User: The target is a DauR-like helix-turn-helix domain-containing transcriptional regulator from Enterobacterales, possibly just one domain of it.

Its sequence is: MTQTLEFTIEEVSADRNVANNMKNRQIVLNLYEKGIFDIKDAINQVADRLNISKHTVYLYIRQFKSEDIQGQER

The starting design, a 71-residue minibinder, is: MSAADKRFDEFLDNFKSKEVKDLIYDAADKYQENGVAVGEAFLASIRPKLSDSDFARIRMGSLLFVAAQNQ

Modelled complex:
């Protein structure tokens, strides 16, 4: 998990198309797509590493799940 | 961690109701993506179902989140 987190941070940080205030949201999106948040305590670990509120991480995941669930039915 | 982000984190940790937290998140999303007018319209749409206290908390929480994102 730590290697995936650090790689994702570097990848987004190098992307000039992502504004600084959007980098954390993009990092969480990329981690979500990789299935990282299936791991217990991933939200807390990501929030600690990015130095943001765990509730902010949860909000981003909540938004991404809302877009994804439409493809899973119900 | 920014001062605004700390205020948001501490504010949210005081709530135990998932329903209130979810409304905070919904309102914050409206303010951030669609602007103040849409955020206020969303808050007005949920206002009749809420106590004065719950509404004030939801409005405060959503604005704290938006402030944290501007850091």
């Amino acid at each position: 998990m730590t290697q995936t987190l650090e790689f994702t941070i570097e990848e987004v940080s190098a992307d000039r198309n992502v504004a600084n205030n959007m980098k954390n949201r993009q990092i969480v999106l990329n981690l979500y797509e990789k299935g990282i948040f299936d791991i217990k305590d991933a939200i807390n670990q990501v929030a600690d590493r990015l130095n943001i509120s765990k509730h902010t991480v949860y909000l981003y995941i909540r938004q991404f799940k809302s877009e994804d669930i439409q493809g899973q039915e119900r | 961690m920014s001062a605004a982000d700390k205020r948001f984190d501490e504010f949210l940790d005081n709530f135990k109701s998932k329903e209130v937290k979810d409304l905070i998140y919904d309102a914050a999303d409206k303010y951030q993506e669609n602007g103040v007018a849409v955020g206020e319209a969303f808050l007005a749409s949920i206002r009749p179902k809420l106590s004065d206290s719950d509404f004030a908390r939801i409005r405060m929480g959503s604005l704290l989140f938006v402030a944290a994102q501007n850091q």

Where does the binder sit?

Advisor: The site runs from a target loop, N51 to S53, into a helical stretch. There the target offers positive charges at K54 and R62, rings and nonpolar surface at H55, Y58, L59 and Y60, and polar groups at T56 and Q63. The binder faces it with its N-terminus and helices 1, 2 and 4. All structures and binding outcomes here are computed predictions, with no experiment behind them.

User: Taking the starting design as the current lead, what does D5->M do?

Advisor: Predicted affinity falls. In binder helix 1, D5 only grazes target N51, I52, S53 and T56. Methionine may be too long and greasy for this mostly polar patch, but the mutant has no reliable placement to confirm that.

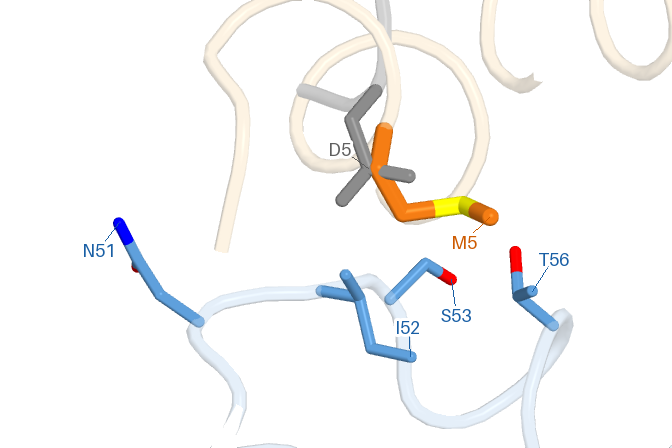
D5->M overlaid on the earlier pose, with the old side chain in gray, the new one in orange and target N51, I52, S53 and T56 in blue. Dashes in these pictures mark polar contacts in a single prediction; only those that persist from model to model count as bonds in the text.

User: What about D9->N/K21->M?

Advisor: Computed binding goes down. Binder D9 rests against target S53 and hydrogen-bonds to it, while K21, in binder helix 2, has no consistent partner. A neutral amide may accept that bond less well than a carboxylate, but the mutant's pose is uncertain and either mutation could be responsible.

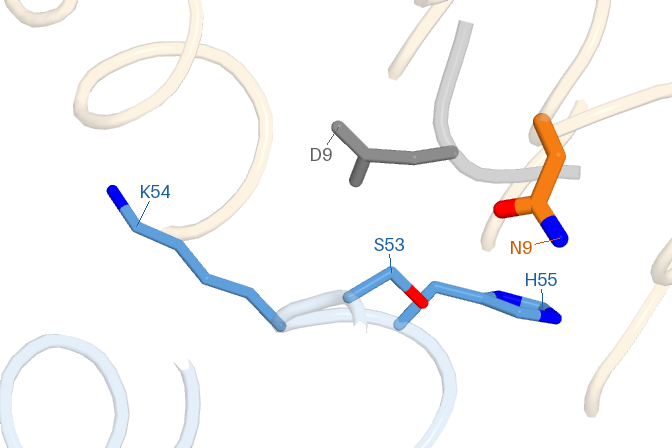
D9->N beside target S53, K54 and H55.

User: How does M1->P fare?

Advisor: It is predicted to be damaging. M1, in the binder's opening loop, lies along target N51, I52 and S53, with a backbone hydrogen bond to N51. Proline shortens the side chain and constrains the backbone, which could disturb both interactions. No dependable pose emerges for it.

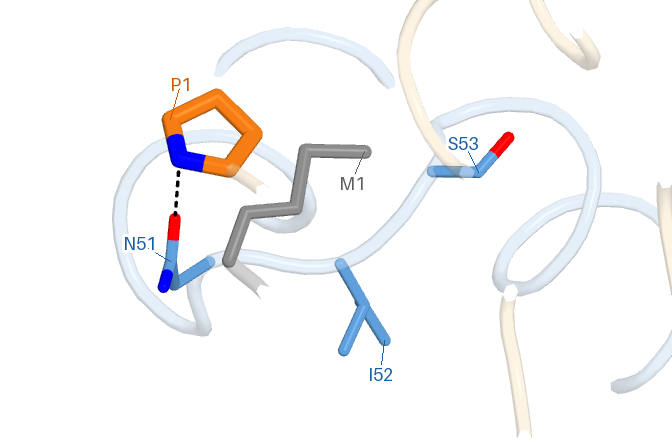
M1->P next to target N51, I52 and S53.

User: And D22->H?

Advisor: Predicted binding is weaker. From binder helix 2, D22 just brushes target Y58 and R62. The mutant cannot be placed with confidence, but losing a negative charge near the arginine is a plausible cost.

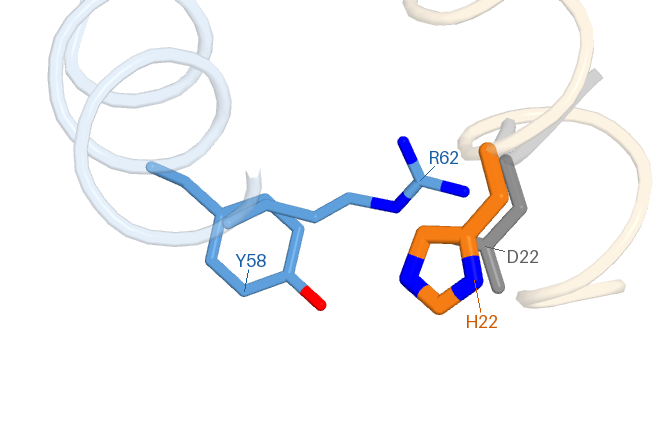
D22->H superimposed on the earlier pose, near target Y58 and R62.

User: What happens with D9->N/L12->I?

Advisor: Predicted affinity falls. These helix 1 mutations alter the binder's hydrogen-bond partner for target S53 and the leucine that leans on target H55. Isoleucine branches closer to the backbone and may fit the ring differently. With the new contacts unresolved, the blame cannot be divided.

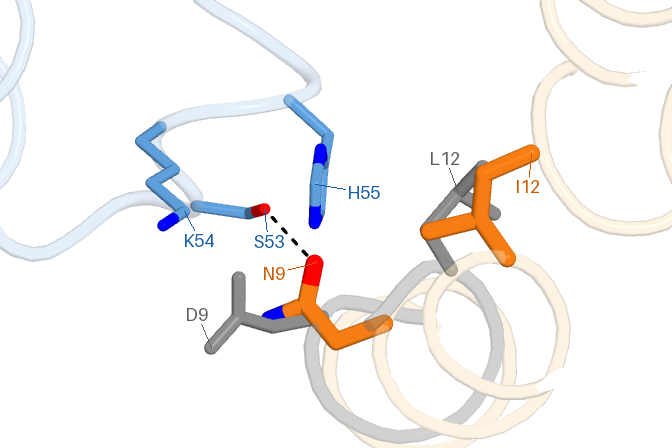
D9->N/L12->I with target S53, K54 and H55.

User: And D9->Q alone?

Advisor: Computed binding goes down here too. Glutamine can hydrogen-bond, but it is neutral and longer than aspartate. Although the mutant's pose is unsettled, the result suggests that target S53 is better served by a short, charged partner.

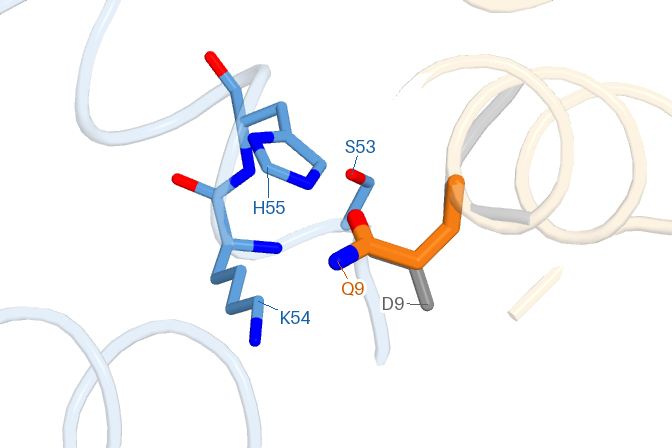
D9->Q laid over the earlier pose, by target S53, K54 and H55.

User: What does D5->E give?

Advisor: Weaker predicted binding. Glutamate keeps the charge and adds a methylene, so length may matter beside the target loop. The aspartate's faint contacts do not really explain the loss, and the glutamate's are undetermined.

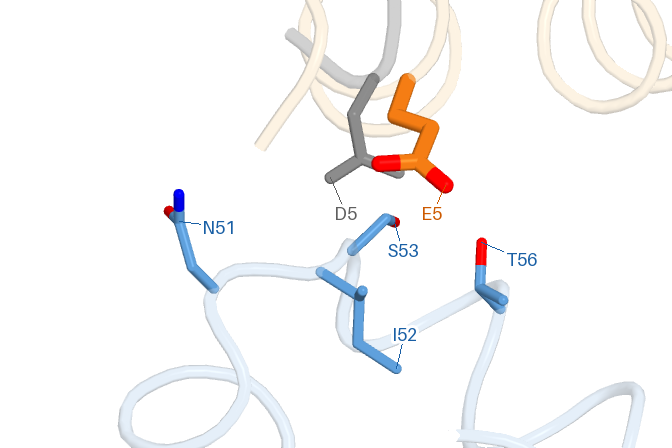
D5->E near target N51, I52, S53 and T56.

User: How about L12->Y?

Advisor: This mutation is predicted to be damaging. Leucine sits against target H55, whereas the tyrosine mutant finds no convincing position. A large, rigid ring may not fit that space.

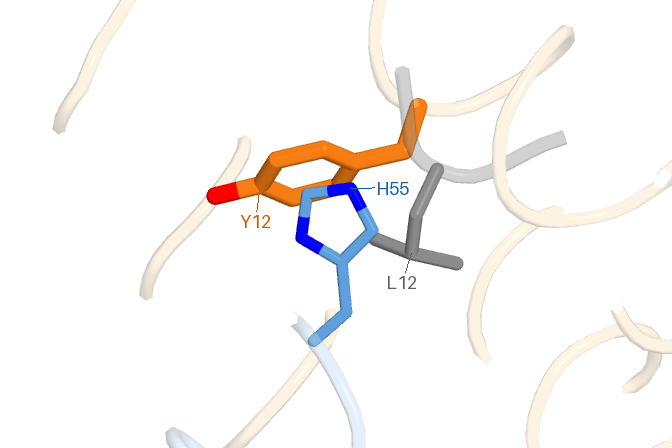
L12->Y beside target H55.

User: What comes of D5->K/F65->W?

Advisor: Predicted affinity falls. F65, in binder helix 4, covers target T56 and L59, and tryptophan might crowd them. Lysine meanwhile reverses the charge at binder position 5. No trustworthy pose results, and the effects cannot be separated.

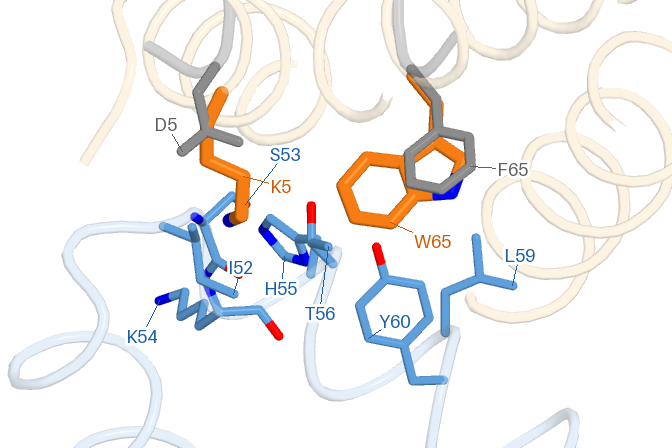
D5->K/F65->W overlaid on the earlier pose, with target I52 through T56, L59 and Y60.

User: And D22->F?

Advisor: Computed binding goes down. A phenyl ring could in principle stack with target Y58 or R62, which the aspartate skims, but no well-defined complex appears. As with histidine, the missing negative charge may be the reason. The starting design remains the current lead.

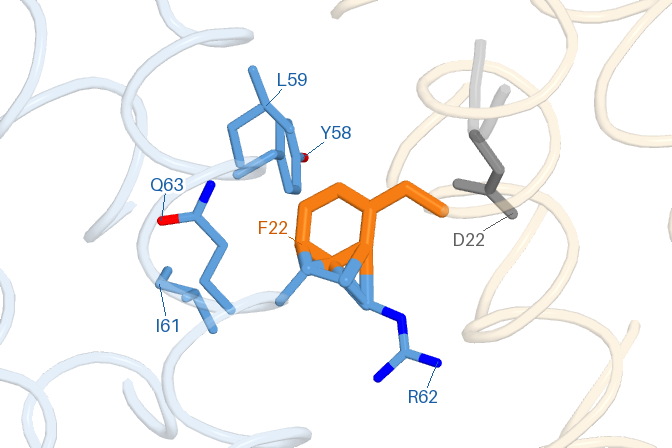
D22->F with target Y58, L59, I61, R62 and Q63.

User: What about L12->M?

Advisor: Predicted affinity rises, and this mutant becomes the current lead. Methionine lies against target H55 as leucine did, while binder Y25 stops pressing on that histidine but keeps its hydrogen bond to it. No added contact explains the gain. Perhaps a flexible, unbranched chain follows the ring better than leucine, isoleucine or tyrosine.

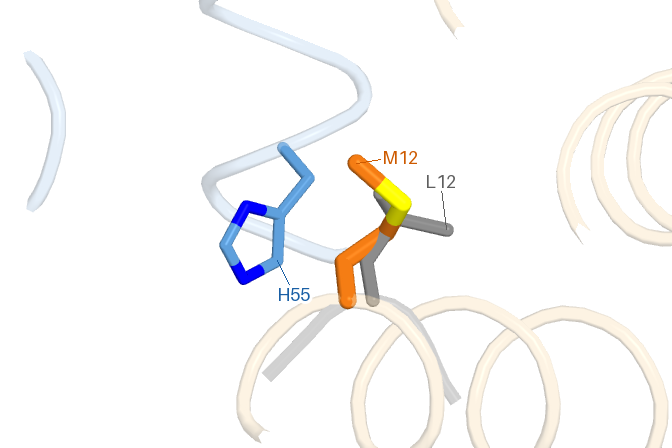
L12->M beside target H55.

User: How does Q69->H fare?

Advisor: Predicted binding is weaker than for the current lead. Q69, in binder helix 4, hydrogen-bonds to target Y60. Histidine holds its polar atoms in a rigid ring and may miss that geometry, though its placement is too uncertain to tell.

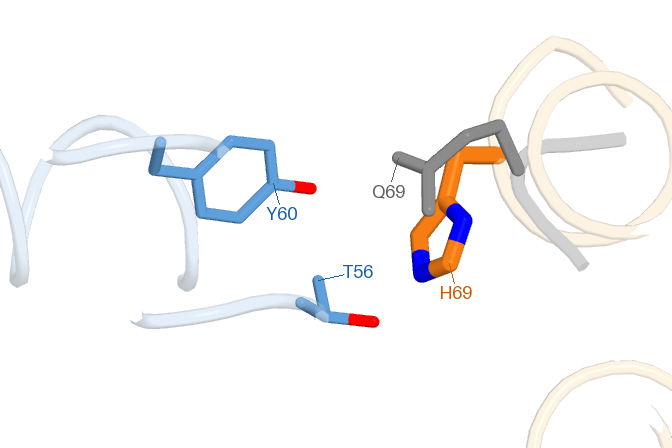
Q69->H near target T56 and Y60.

User: And F15->E/E33->K?

Advisor: Computed binding goes up, and both mutations join the current lead. Binder position 15, in a loop, makes no lasting target contact either way. In binder helix 2, E33 hardly reaches target R25 and Q63, whereas K33 lies along Q63 and forms a salt bridge with target E67. That pairing is a plausible source of the gain, despite the nearby positive charge of target R25, but neither mutation is tested alone.

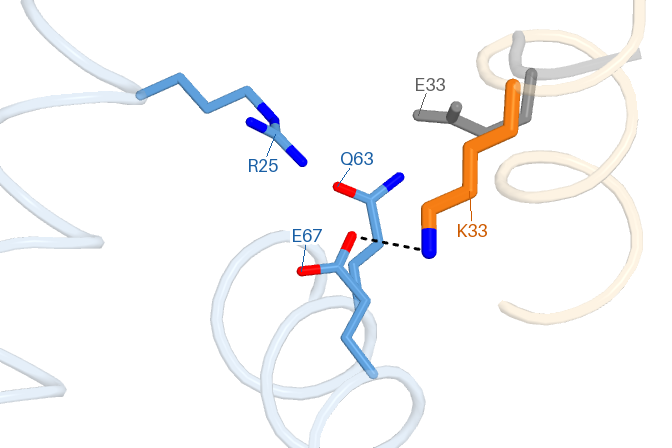
E33->K with target R25, Q63 and E67.

User: What does M12->H/Y25->W do?

Advisor: Predicted affinity falls sharply. Binder M12 contacts target H55, while Y25, in binder helix 2, hydrogen-bonds to H55 and nestles against target Y58, L59 and R62. Tryptophan lacks the hydroxyl and adds bulk, and histidine replaces a pliable chain with a polar ring. The mutant has no credible pose, and either change could upset the fit around H55.

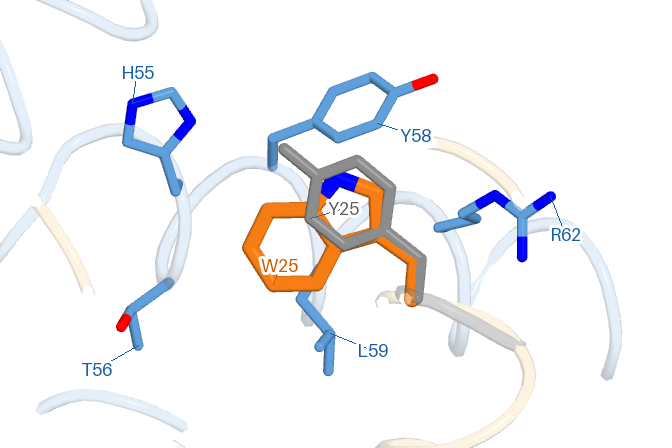
Y25->W superimposed on the earlier pose, among target H55, T56, Y58, L59 and R62.

User: How about Q32->L?

Advisor: It is predicted to be tolerated, with computed binding about level. Q32, in binder helix 2, hydrogen-bonds to target Q63, and leucine instead leans on target Y60. The nonpolar contact seems to offset the lost polar one. The current lead keeps Q32.

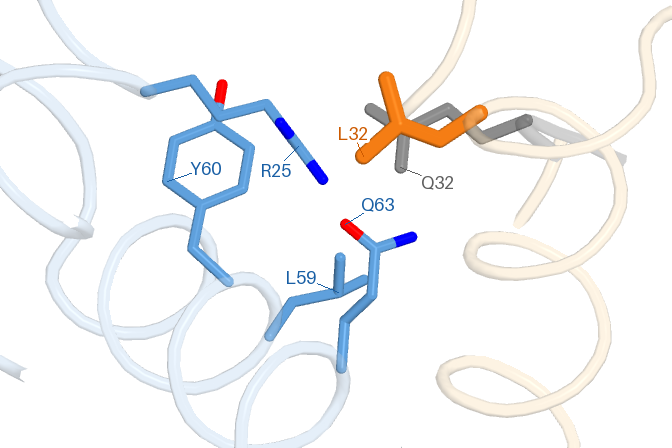
Q32->L near target R25, L59, Y60 and Q63.

User: And D29->S?

Advisor: Predicted binding is much stronger, making this mutant the current lead. At this helix 2 position, aspartate hydrogen-bonds to target Q63. Serine keeps that bond and also fits snugly against the glutamine. Elsewhere, binder D22 gains close contact and a salt bridge with target R62. The smaller, neutral side chain may let the helix settle better, so that a residue two turns away benefits.

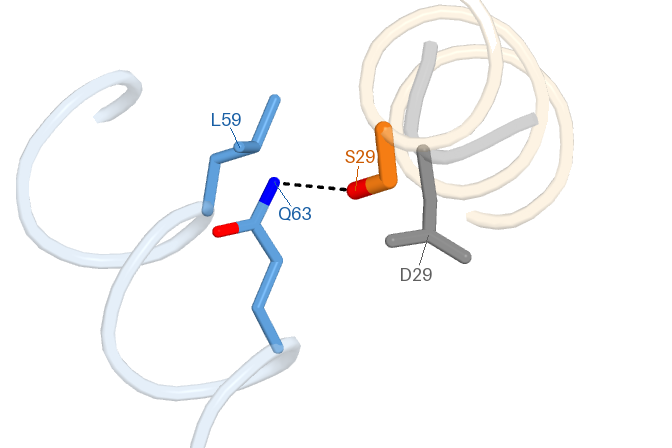
D29->S beside target L59 and Q63.

User: What happens with F8->S/F65->Y?

Advisor: Computed binding goes down steeply. F8, in binder helix 1, rests on target H55, and binder F65 on target T56 and L59. Serine removes the first ring, while tyrosine adds a hydroxyl to the second that may be costly to bury. The new arrangement is unclear, as is each mutation's share of the loss.

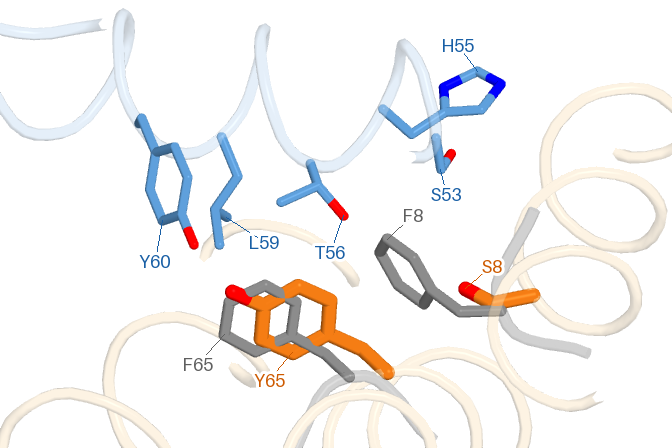
F8->S/F65->Y with target S53, H55, T56, L59 and Y60.

User: What about D22->E/S29->D?

Advisor: The pair is predicted to be very damaging. Binder E22 retains the salt bridge with target R62 but loses the backbone hydrogen bond and close fit that D22 has there. Binder D29 still hydrogen-bonds to target Q63, without serine's snug contact. Since D29->S alone brings a large predicted gain, reversing it probably explains much of the drop, leaving the glutamate's own effect uncertain.

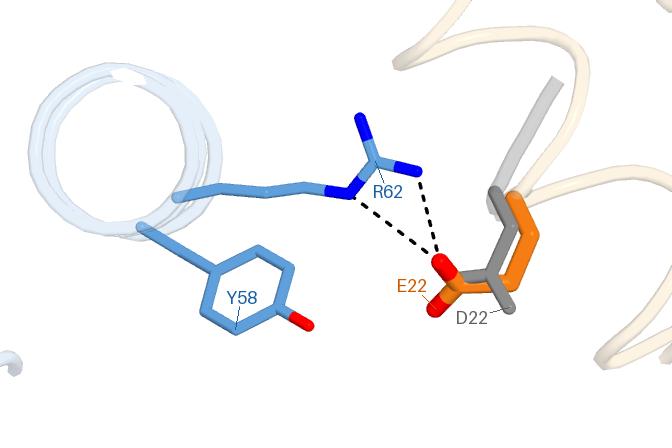
D22->E near target Y58 and R62.

User: Which design ranks highest overall?

Advisor: The current lead, carrying L12->M/F15->E/D29->S/E33->K. Its predicted binding is far stronger than the starting design's, and its interface is modelled with confidence.

Its sequence is: MSAADKRFDEFMDNEKSKEVKDLIYDAASKYQKNGVAVGEAFLASIRPKLSDSDFARIRMGSLLFVAAQNQ

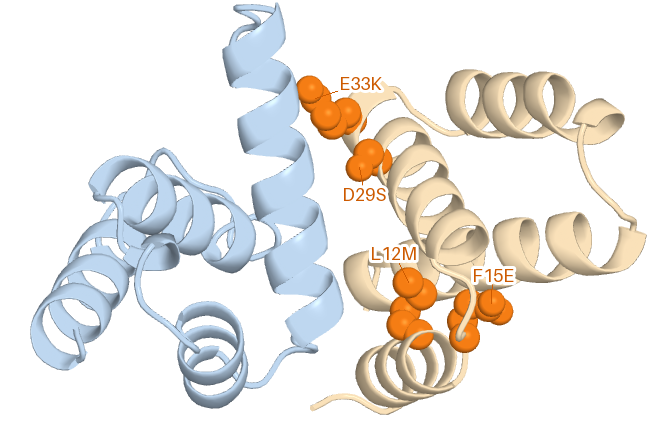
The whole final complex, with the target in pale blue, the binder in pale orange and the side chains that differ from the start as orange spheres.

User: So what does this target want from a binder?

Advisor: At the target loop, the predictions favor binder M1 lying along N51 to S53 and a short carboxylate, D9, bonding to S53. They favor surrounding target H55 with aromatic F8, flexible M12 and hydrogen bonds from D13 and Y25, with the tyrosine also covering target Y58, L59 and R62.

In the preferred model, charges are paired: binder D13 with target K54, binder D22 and D26 with target R62, and binder K33 with target E67. D13 and D26 are never varied, and K33 arrives only alongside E15. Facing target Q63, small, neutral serine is strongly preferred to aspartate at binder position 29, while position 32 accepts glutamine or leucine. From binder helix 4, F65 supplies a nonpolar ring for target T56 and L59, and Q69 an amide for target Y60.

The predictions argue against proline at binder position 1, methionine or glutamate in place of D5, glutamine at 9, tyrosine at 12, rings at 22 and histidine at 69. They also strongly disfavor the paired mutations that alter the binder residues around target H55, though no single change there can be blamed.